An aspartate in a loop of the target, an Immunity protein 35 domain-containing protein from Flavobacteriales, lay where the CDR1 and CDR2 loops of a designed nanobody converged. Nothing was measured at the bench: all structures and effects on binding were computed.

The target sequence was: MLTDKEMLEIAERFIRRVVDKSIEPMLYDNIIKKPYGNIYSFNSKESILTGNFNKSLVGNAPFLVEKETGRVVGFGTSGSLEDYLEAYENGTFTSALDTYWYPDEDRFDYK

The starting nanobody was: EVQLLESGGGEVQPGGSLRLSCAASGFTISDYNMHWYRQAPGKQREWVSTISLSGTTYYAESVKGRFTISRDNAKNTLYLQMSSLRAEDTAVYYCARINHFNPAASVWGQGTLVTVKP

This is the structural model for those sequences.
């Protein structure tokens, strides 16, 4: 079982892994904590610190770091976070709407 | 109740140093991105420095290399170490916890005045 600090470290690696290298990403400090893991949101550093909406990222969906494994679950942007979390919790989450990242292997997968 | 209280401001000669403190109560500072802002007379409040919840530090270009943000989690206190102070650093300095999704929920201190005299 990962600690909040360990999950945060994975979240920091994830946003730097998926954002274009010319842009510095930053996590919002609005973290949703669940028994199964923590959900993070992010944007560009400049958007967050200066309020410059012209620097806001596009397609930067919230993501879950699973507490047991550290696997990252990327949620989609076409539905609400509430709907994605409900599907995750009920086991109805579809591979077409999610992407898994395995931090130990630096590997993306659809399962 | 969530509160922030700045201290450590004062008068200093150009090239001098000051350390500002921001005591937080009602929340744990290491759970949040914590910020310093400043406002010079007649000017807009401007961002100075940030320490993220992961411990990464960021600086406005005008203070980079001269100011150092830090925190002491055991004392629940944010710091700004200022060195090589210049006249343009004269301002009221504020610490803040910013809520980007609900700005009215942001927490600001009352500020501490730093005056750099010629």
């Amino acid at each position: 079982m990962l600690t909040d600090k360990e999950m945060l470290e994975i979240a920091e690696r994830f946003i730097r892994r998926v954002v274009d290298k010319s842009i510095e990403p930053m996590l919002y400090d609005n973290i949703i904590k669940k028994p199964y893991g923590n959900i993070y949101s992010f944007n560009s550093k400049e958007s967050i610190l200066t309020g410059n909406f012209n620097k806001s990222l596009v397609g930067n969906a919230p993501f879950l770091v699973e507490k047991e494994t550290g696997r990252v679950v990327g949620f989609g942007t076409s539905g609400s976070l509430e709907d994605y979390l409900e599907a995750y919790e009920n086991g109805t989450f579809t591979s077409a709407l999610d992407t898994y990242w395995y931090p130990d292997e630096d590997r993306f997968d659809y399962k | 109740e969530v509160q922030l209280l700045e201290s450590g401001g004062g008068e200093v000669q150009p090239g001098g140093s000051l350390r500002l403190s921001c005591a937080a109560s009602g929340f744990t500072i290491s759970d949040y991105n914590m910020h310093w802002y400043r406002q010079a007379p007649g000017k807009q409040r401007e961002w100075v420095s940030t320490i993220s919840l992961s411990g990464t530090t960021y600086y406005a270009e005008s203070v980079k290399g001269r100011f150092t943000i830090s925190r002491d989690n055991a004392k629940n206190t944010l710091y700004l170490q200022m060195s090589s102070l210049r006249a343009e650093d004269t301002a009221v300095y504020y610490c803040a916890r910013i809520n980007h999704f609900n700005p009215a929920a942001s927490v600001w201190g009352q500020g501490t005045l730093v005056t750099v005299k010629p």

Numbered sequentially along each chain, with no antibody scheme, that aspartate was the target's D29, and binder residues Y32, N33 and L53 packed around it. The binder's CDR3 reached the neighbouring Y28 and N30. Target helices completed the site, presenting L8 and E12 in one patch and K45, I48 and L49 in another.

The first candidate carried N33H in CDR1. The asparagine packed against target M26 and D29, hydrogen-bonded to the backbone of L27, and bonded to D29 through its own backbone. The binder with N33H was predicted to outbind the starting design, and the mutation was kept. Histidine made the same contacts, so these alone did not explain the gain, although its ring may have filled the space more snugly.

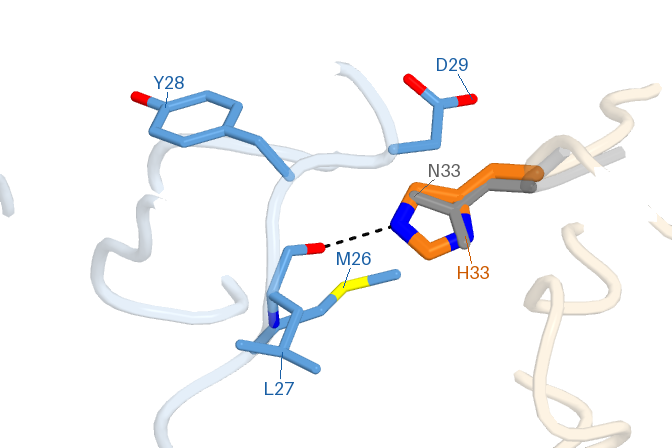
N33H beside target M26, L27, Y28 and D29, with the old side chain gray, the new one orange and target residues blue. The close-ups each come from a single predicted structure, whose polar contacts are dashed; some don't hold up in repeat predictions, and the text doesn't count them.

T56S altered a CDR2 threonine that had no lasting contact with the target. With the best design so far as the baseline, predicted affinity stayed about level. Serine did not engage the target either, suggesting that the missing methyl group mattered little. T56 was retained.

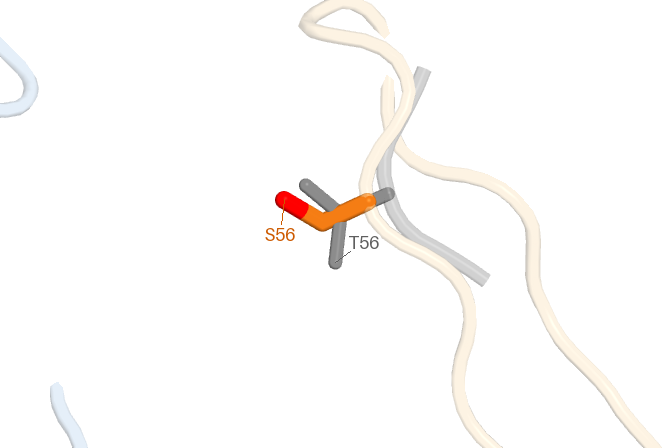
T56S, with no target residue near enough to be drawn.

The binder's T50, also in CDR2, rested against target L49 and was mutated in T50R. With arginine swapped in, the nanobody ended up a far weaker binder in the prediction. It could not be placed reliably on the target, probably because a long, charged side chain fitted poorly against a leucine.

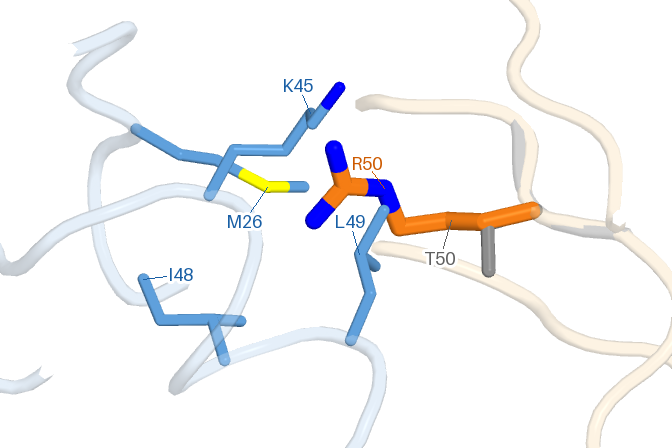
T50R laid onto the earlier design's pose, with target M26, K45, I48 and L49.

The next candidate combined H100Q and F101R in CDR3, where H100 lay against target Y28 and I48, and F101 against Y28 and N30. In the model, the pair appeared to leave the nanobody worse at binding. Q100 kept the histidine's packing and hydrogen-bonded to the I48 backbone, while R101 left Y28 and N30 and bonded to target S41. Lost aromatic packing was a plausible cause, but neither mutation was tested alone.

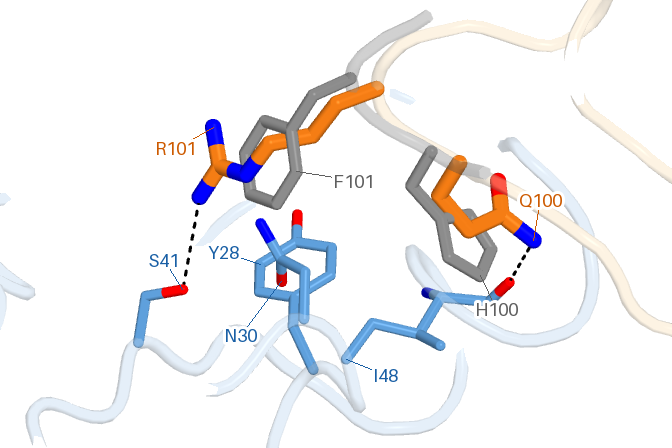
H100Q and F101R with target Y28, N30, S41 and I48.

T50S removed a methyl group from the binder threonine that met target L49. It left the nanobody a weaker predicted binder. Serine only grazed L49, which implied that the methyl supplied useful hydrophobic contact. Taken with the arginine result, this pointed to a space suited to a compact, branched side chain.

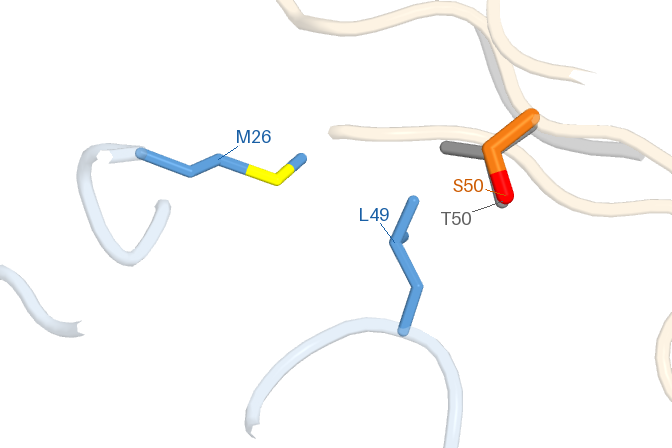
T50S with target M26 and L49.

H33Y replaced the binder histidine that nestled against target M26 and D29 and bonded to the L27 backbone. This candidate was predicted to underperform the best design so far by a wide margin. No dependable bound arrangement emerged. Tyrosine's longer ring was probably too large to sit so near the target's main chain.

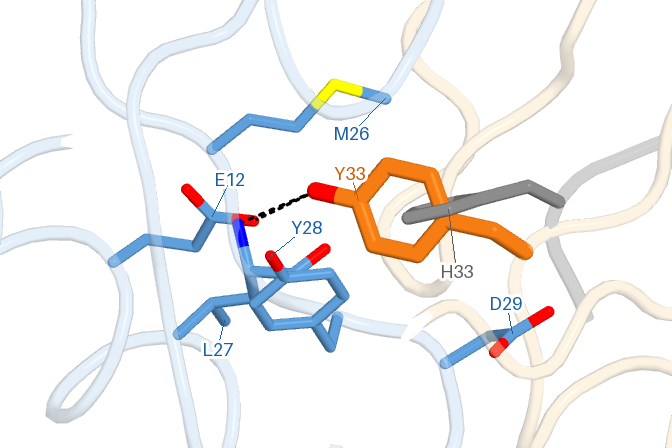
H33Y with target E12, M26, L27, Y28 and D29.

D31E lengthened a CDR1 aspartate that only brushed target D29. Against the best design so far, it kept computed affinity near baseline and was not adopted. Glutamate made equally slight contact, as might be expected of a like-charged replacement at the rim of an interface.

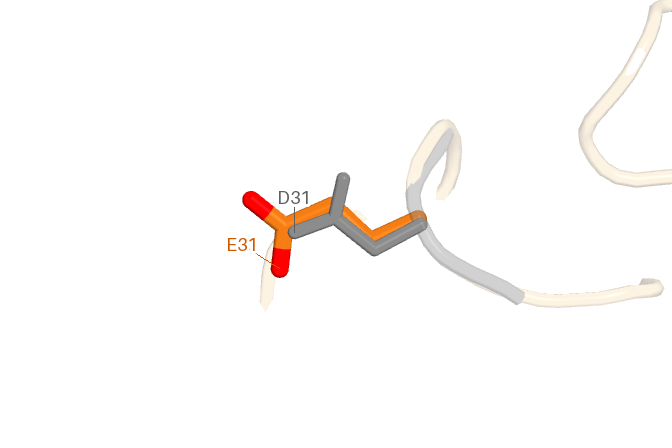
D31E, with no target residue close enough to be shown.

S54L and N99Y were introduced together. In CDR2, S54 hydrogen-bonded to target E12, and in CDR3, N99 lightly touched target N30. With both swapped in, the nanobody was expected to bind far more weakly, and its position on the target became uncertain. A leucine side chain cannot hydrogen-bond to glutamate, and tyrosine may have crowded CDR3, so either or both could have been responsible.

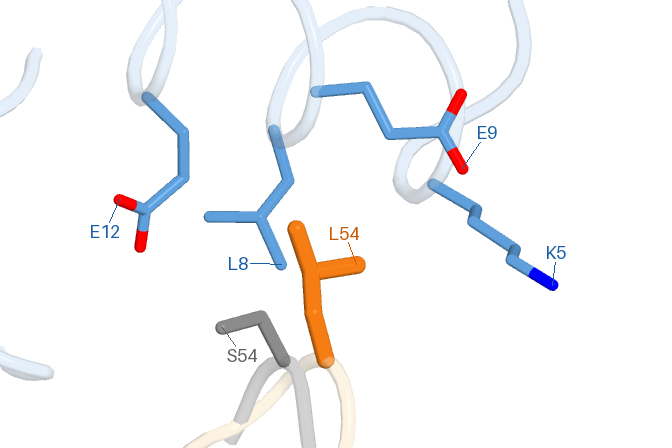
S54L with target K5, L8, E9 and E12.

S52V placed a branched, nonpolar side chain in CDR2, where serine scarcely reached target M26. In the model, it appeared to make the nanobody much worse at binding. Valine did pack against M26, but binder H33 lost its own contact with that methionine, and binder S54 lost its hydrogen bond to target E12. The added bulk seemed to have gained its contact by displacing more valuable ones.

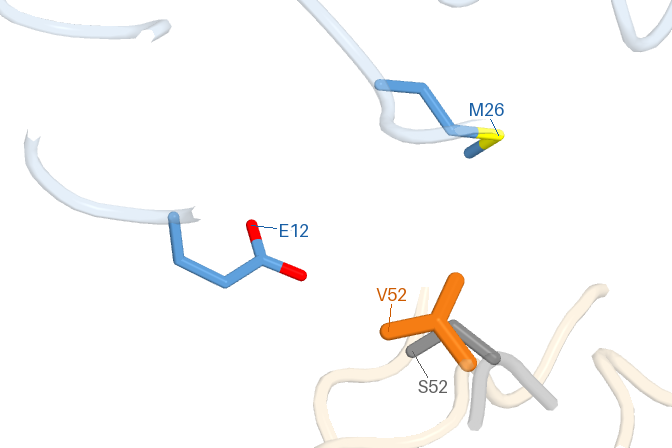
S52V with target E12 and M26.

H33M exchanged the binder histidine at target M26, L27 and D29 for a flexible thioether. The mutation left a far weaker predicted binder, with no convincing model of the complex. Methionine's side chain lacks the hydrogen-bond donor that asparagine and histidine share, so it probably could not satisfy the L27 backbone.

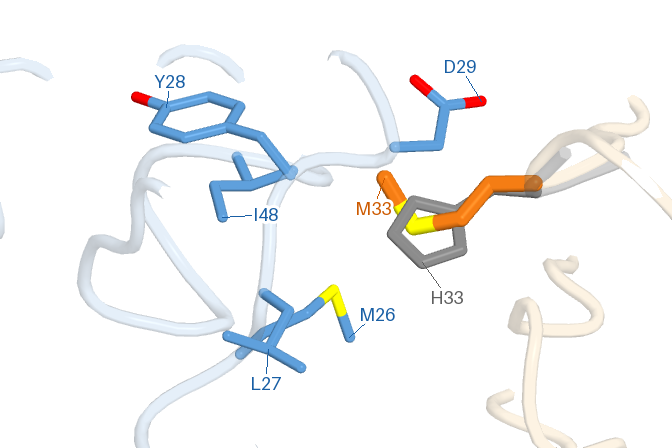
H33M with target M26, L27, Y28, D29 and I48.

I98T made a CDR3 residue smaller and more polar, at a position where isoleucine had only marginal contact with target D29. The binder with I98T fell far short of the best design so far in predicted binding. Threonine's contact was just as marginal, but its neighbours changed: binder Y32 no longer packed against D29, and binder H100 lost its packing with target I48 while gaining a hydrogen bond to Y28. The isoleucine may therefore have braced the binding loops from within.

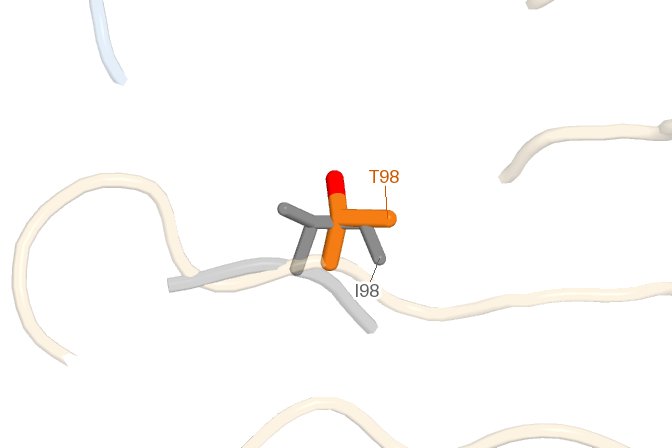
I98T, with no target residue within drawing distance.

N99D turned the binder amide that skimmed target N30 into a carboxylate of nearly the same shape. Relative to the best design so far, it raised predicted affinity greatly, and it was carried forward with N33H. D99 hydrogen-bonded to N30, and the framework residue W47 gained packing against the target's T50. A carboxylate is a stronger hydrogen-bond acceptor than an amide, which likely helped to secure a previously loose contact.

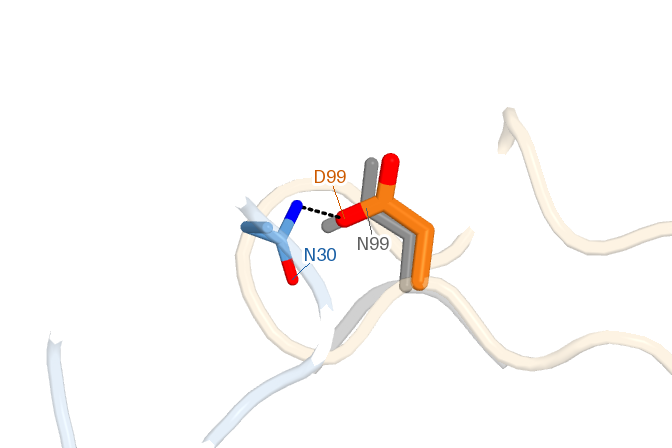
N99D with target N30.

Another candidate paired H33R with S54N. Binder H33 still engaged target M26, L27 and D29, while S54 packed against target L8 and E12 and hydrogen-bonded to the latter. With these swaps, the nanobody ended up a much weaker binder in the computation and had no trustworthy placement. Arginine's length may have been as awkward as tyrosine's at position 33, though its effect could not be separated from that of S54N.

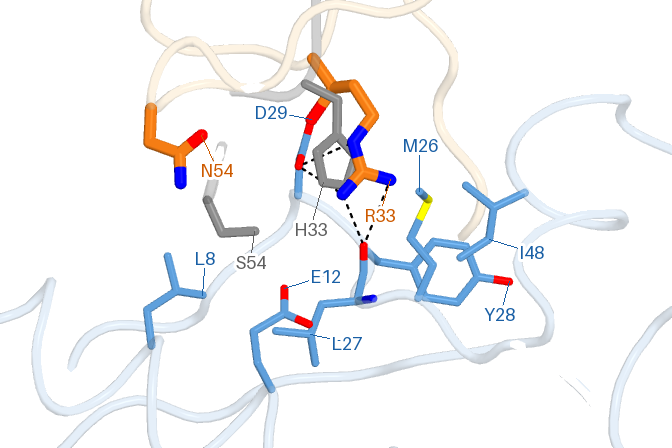
H33R and S54N with target L8, E12, M26, L27, Y28, D29 and I48.

H35W in CDR1 came with A105S in CDR3. H35 made only glancing contact with target L49, and A105 had no steady partner on the target. In the model, the pair appeared to leave the nanobody better at binding, and both mutations were kept. W35 packed against target I48 and L49, whereas S105 remained unengaged. Binder H100 traded its packing on I48 for a hydrogen bond to that residue's backbone, and W47 lost its contact with target T50. Covering a hydrophobic patch with the broad indole ring was the likeliest benefit, although no candidate isolated it.

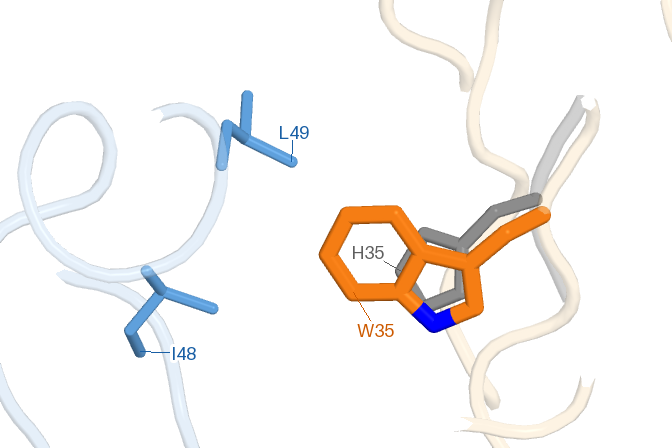
H35W with target I48 and L49.

D99P put proline in place of the binder aspartate bonded to target N30. It left the nanobody a far weaker predicted binder. Proline made no sustained target contact, W35 lost its packing against target I48, and H100 lost its bond to the I48 backbone, although S54 gained contact with target L8. Besides removing an acceptor, proline probably distorted CDR3 by restricting its backbone.

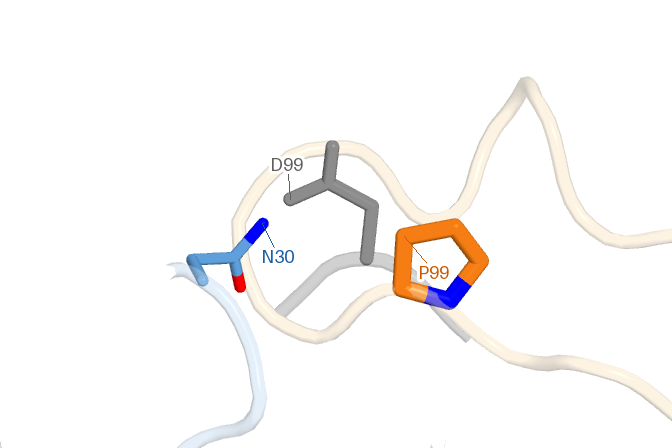
D99P with target N30.

H100R changed the CDR3 histidine that leaned on target Y28 and bonded to the I48 backbone. The binder with H100R was predicted roughly to match the best design so far, so histidine stayed. Arginine preserved those interactions, packed against target G51 and also bonded to the L49 backbone. The cost of ordering and desolvating a long, charged side chain may have offset the added contacts.

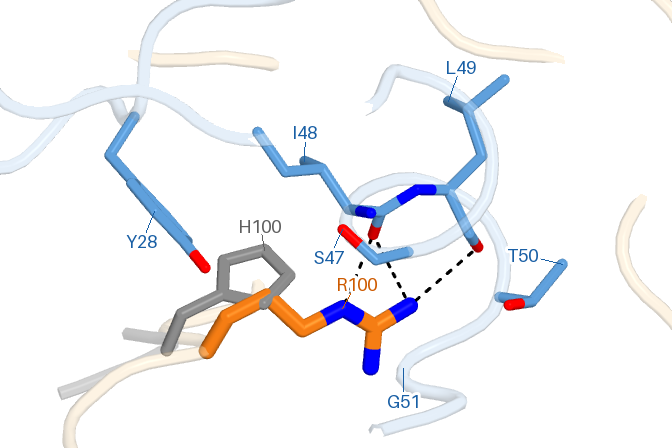
H100R with target Y28, S47, I48, L49, T50 and G51.

The best design overall carried N33H, H35W, N99D and A105S. It was predicted to bind far better than the starting nanobody, through a confidently modelled interface.

Its sequence was: EVQLLESGGGEVQPGGSLRLSCAASGFTISDYHMWWYRQAPGKQREWVSTISLSGTTYYAESVKGRFTISRDNAKNTLYLQMSSLRAEDTAVYYCARIDHFNPASSVWGQGTLVTVKP

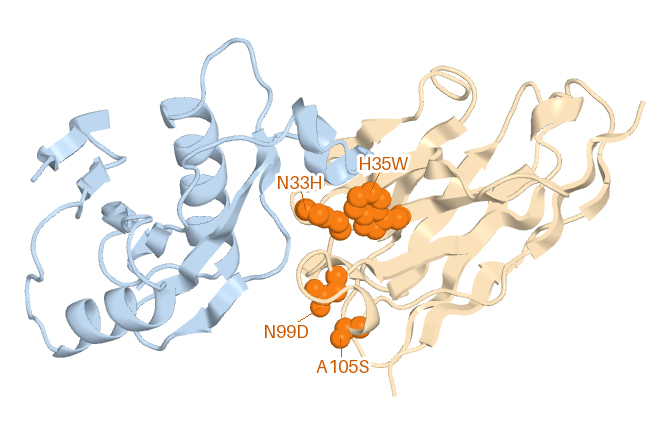
The whole final complex, with the target pale blue, the binder pale orange and side chains that differ from the start as orange spheres.

Along the target's stretch from M26 to N30, the predictions favored closely fitted polar groups amid aromatic packing: histidine at binder position 33 for the L27 backbone and D29, aspartate at 99 for N30, and Y32 and F101 alongside. At target I48 and L49 they favored nonpolar surface, supplied by the binder's compact T50 and apparently by W35, with W47 and Y58 also covering L49. At target L8 and E12, the favored design kept L53 for packing and the small hydroxyl of S54 for hydrogen bonding, while I98 seemed to support the loops. Binder positions 31, 56 and 100 accepted glutamate, serine and arginine respectively without benefit. The predictions argued against tyrosine or methionine at 33, arginine or serine at 50, valine at 52, threonine at 98 and proline at 99, and, less certainly because the mutations came in pairs, against replacing S54 or F101.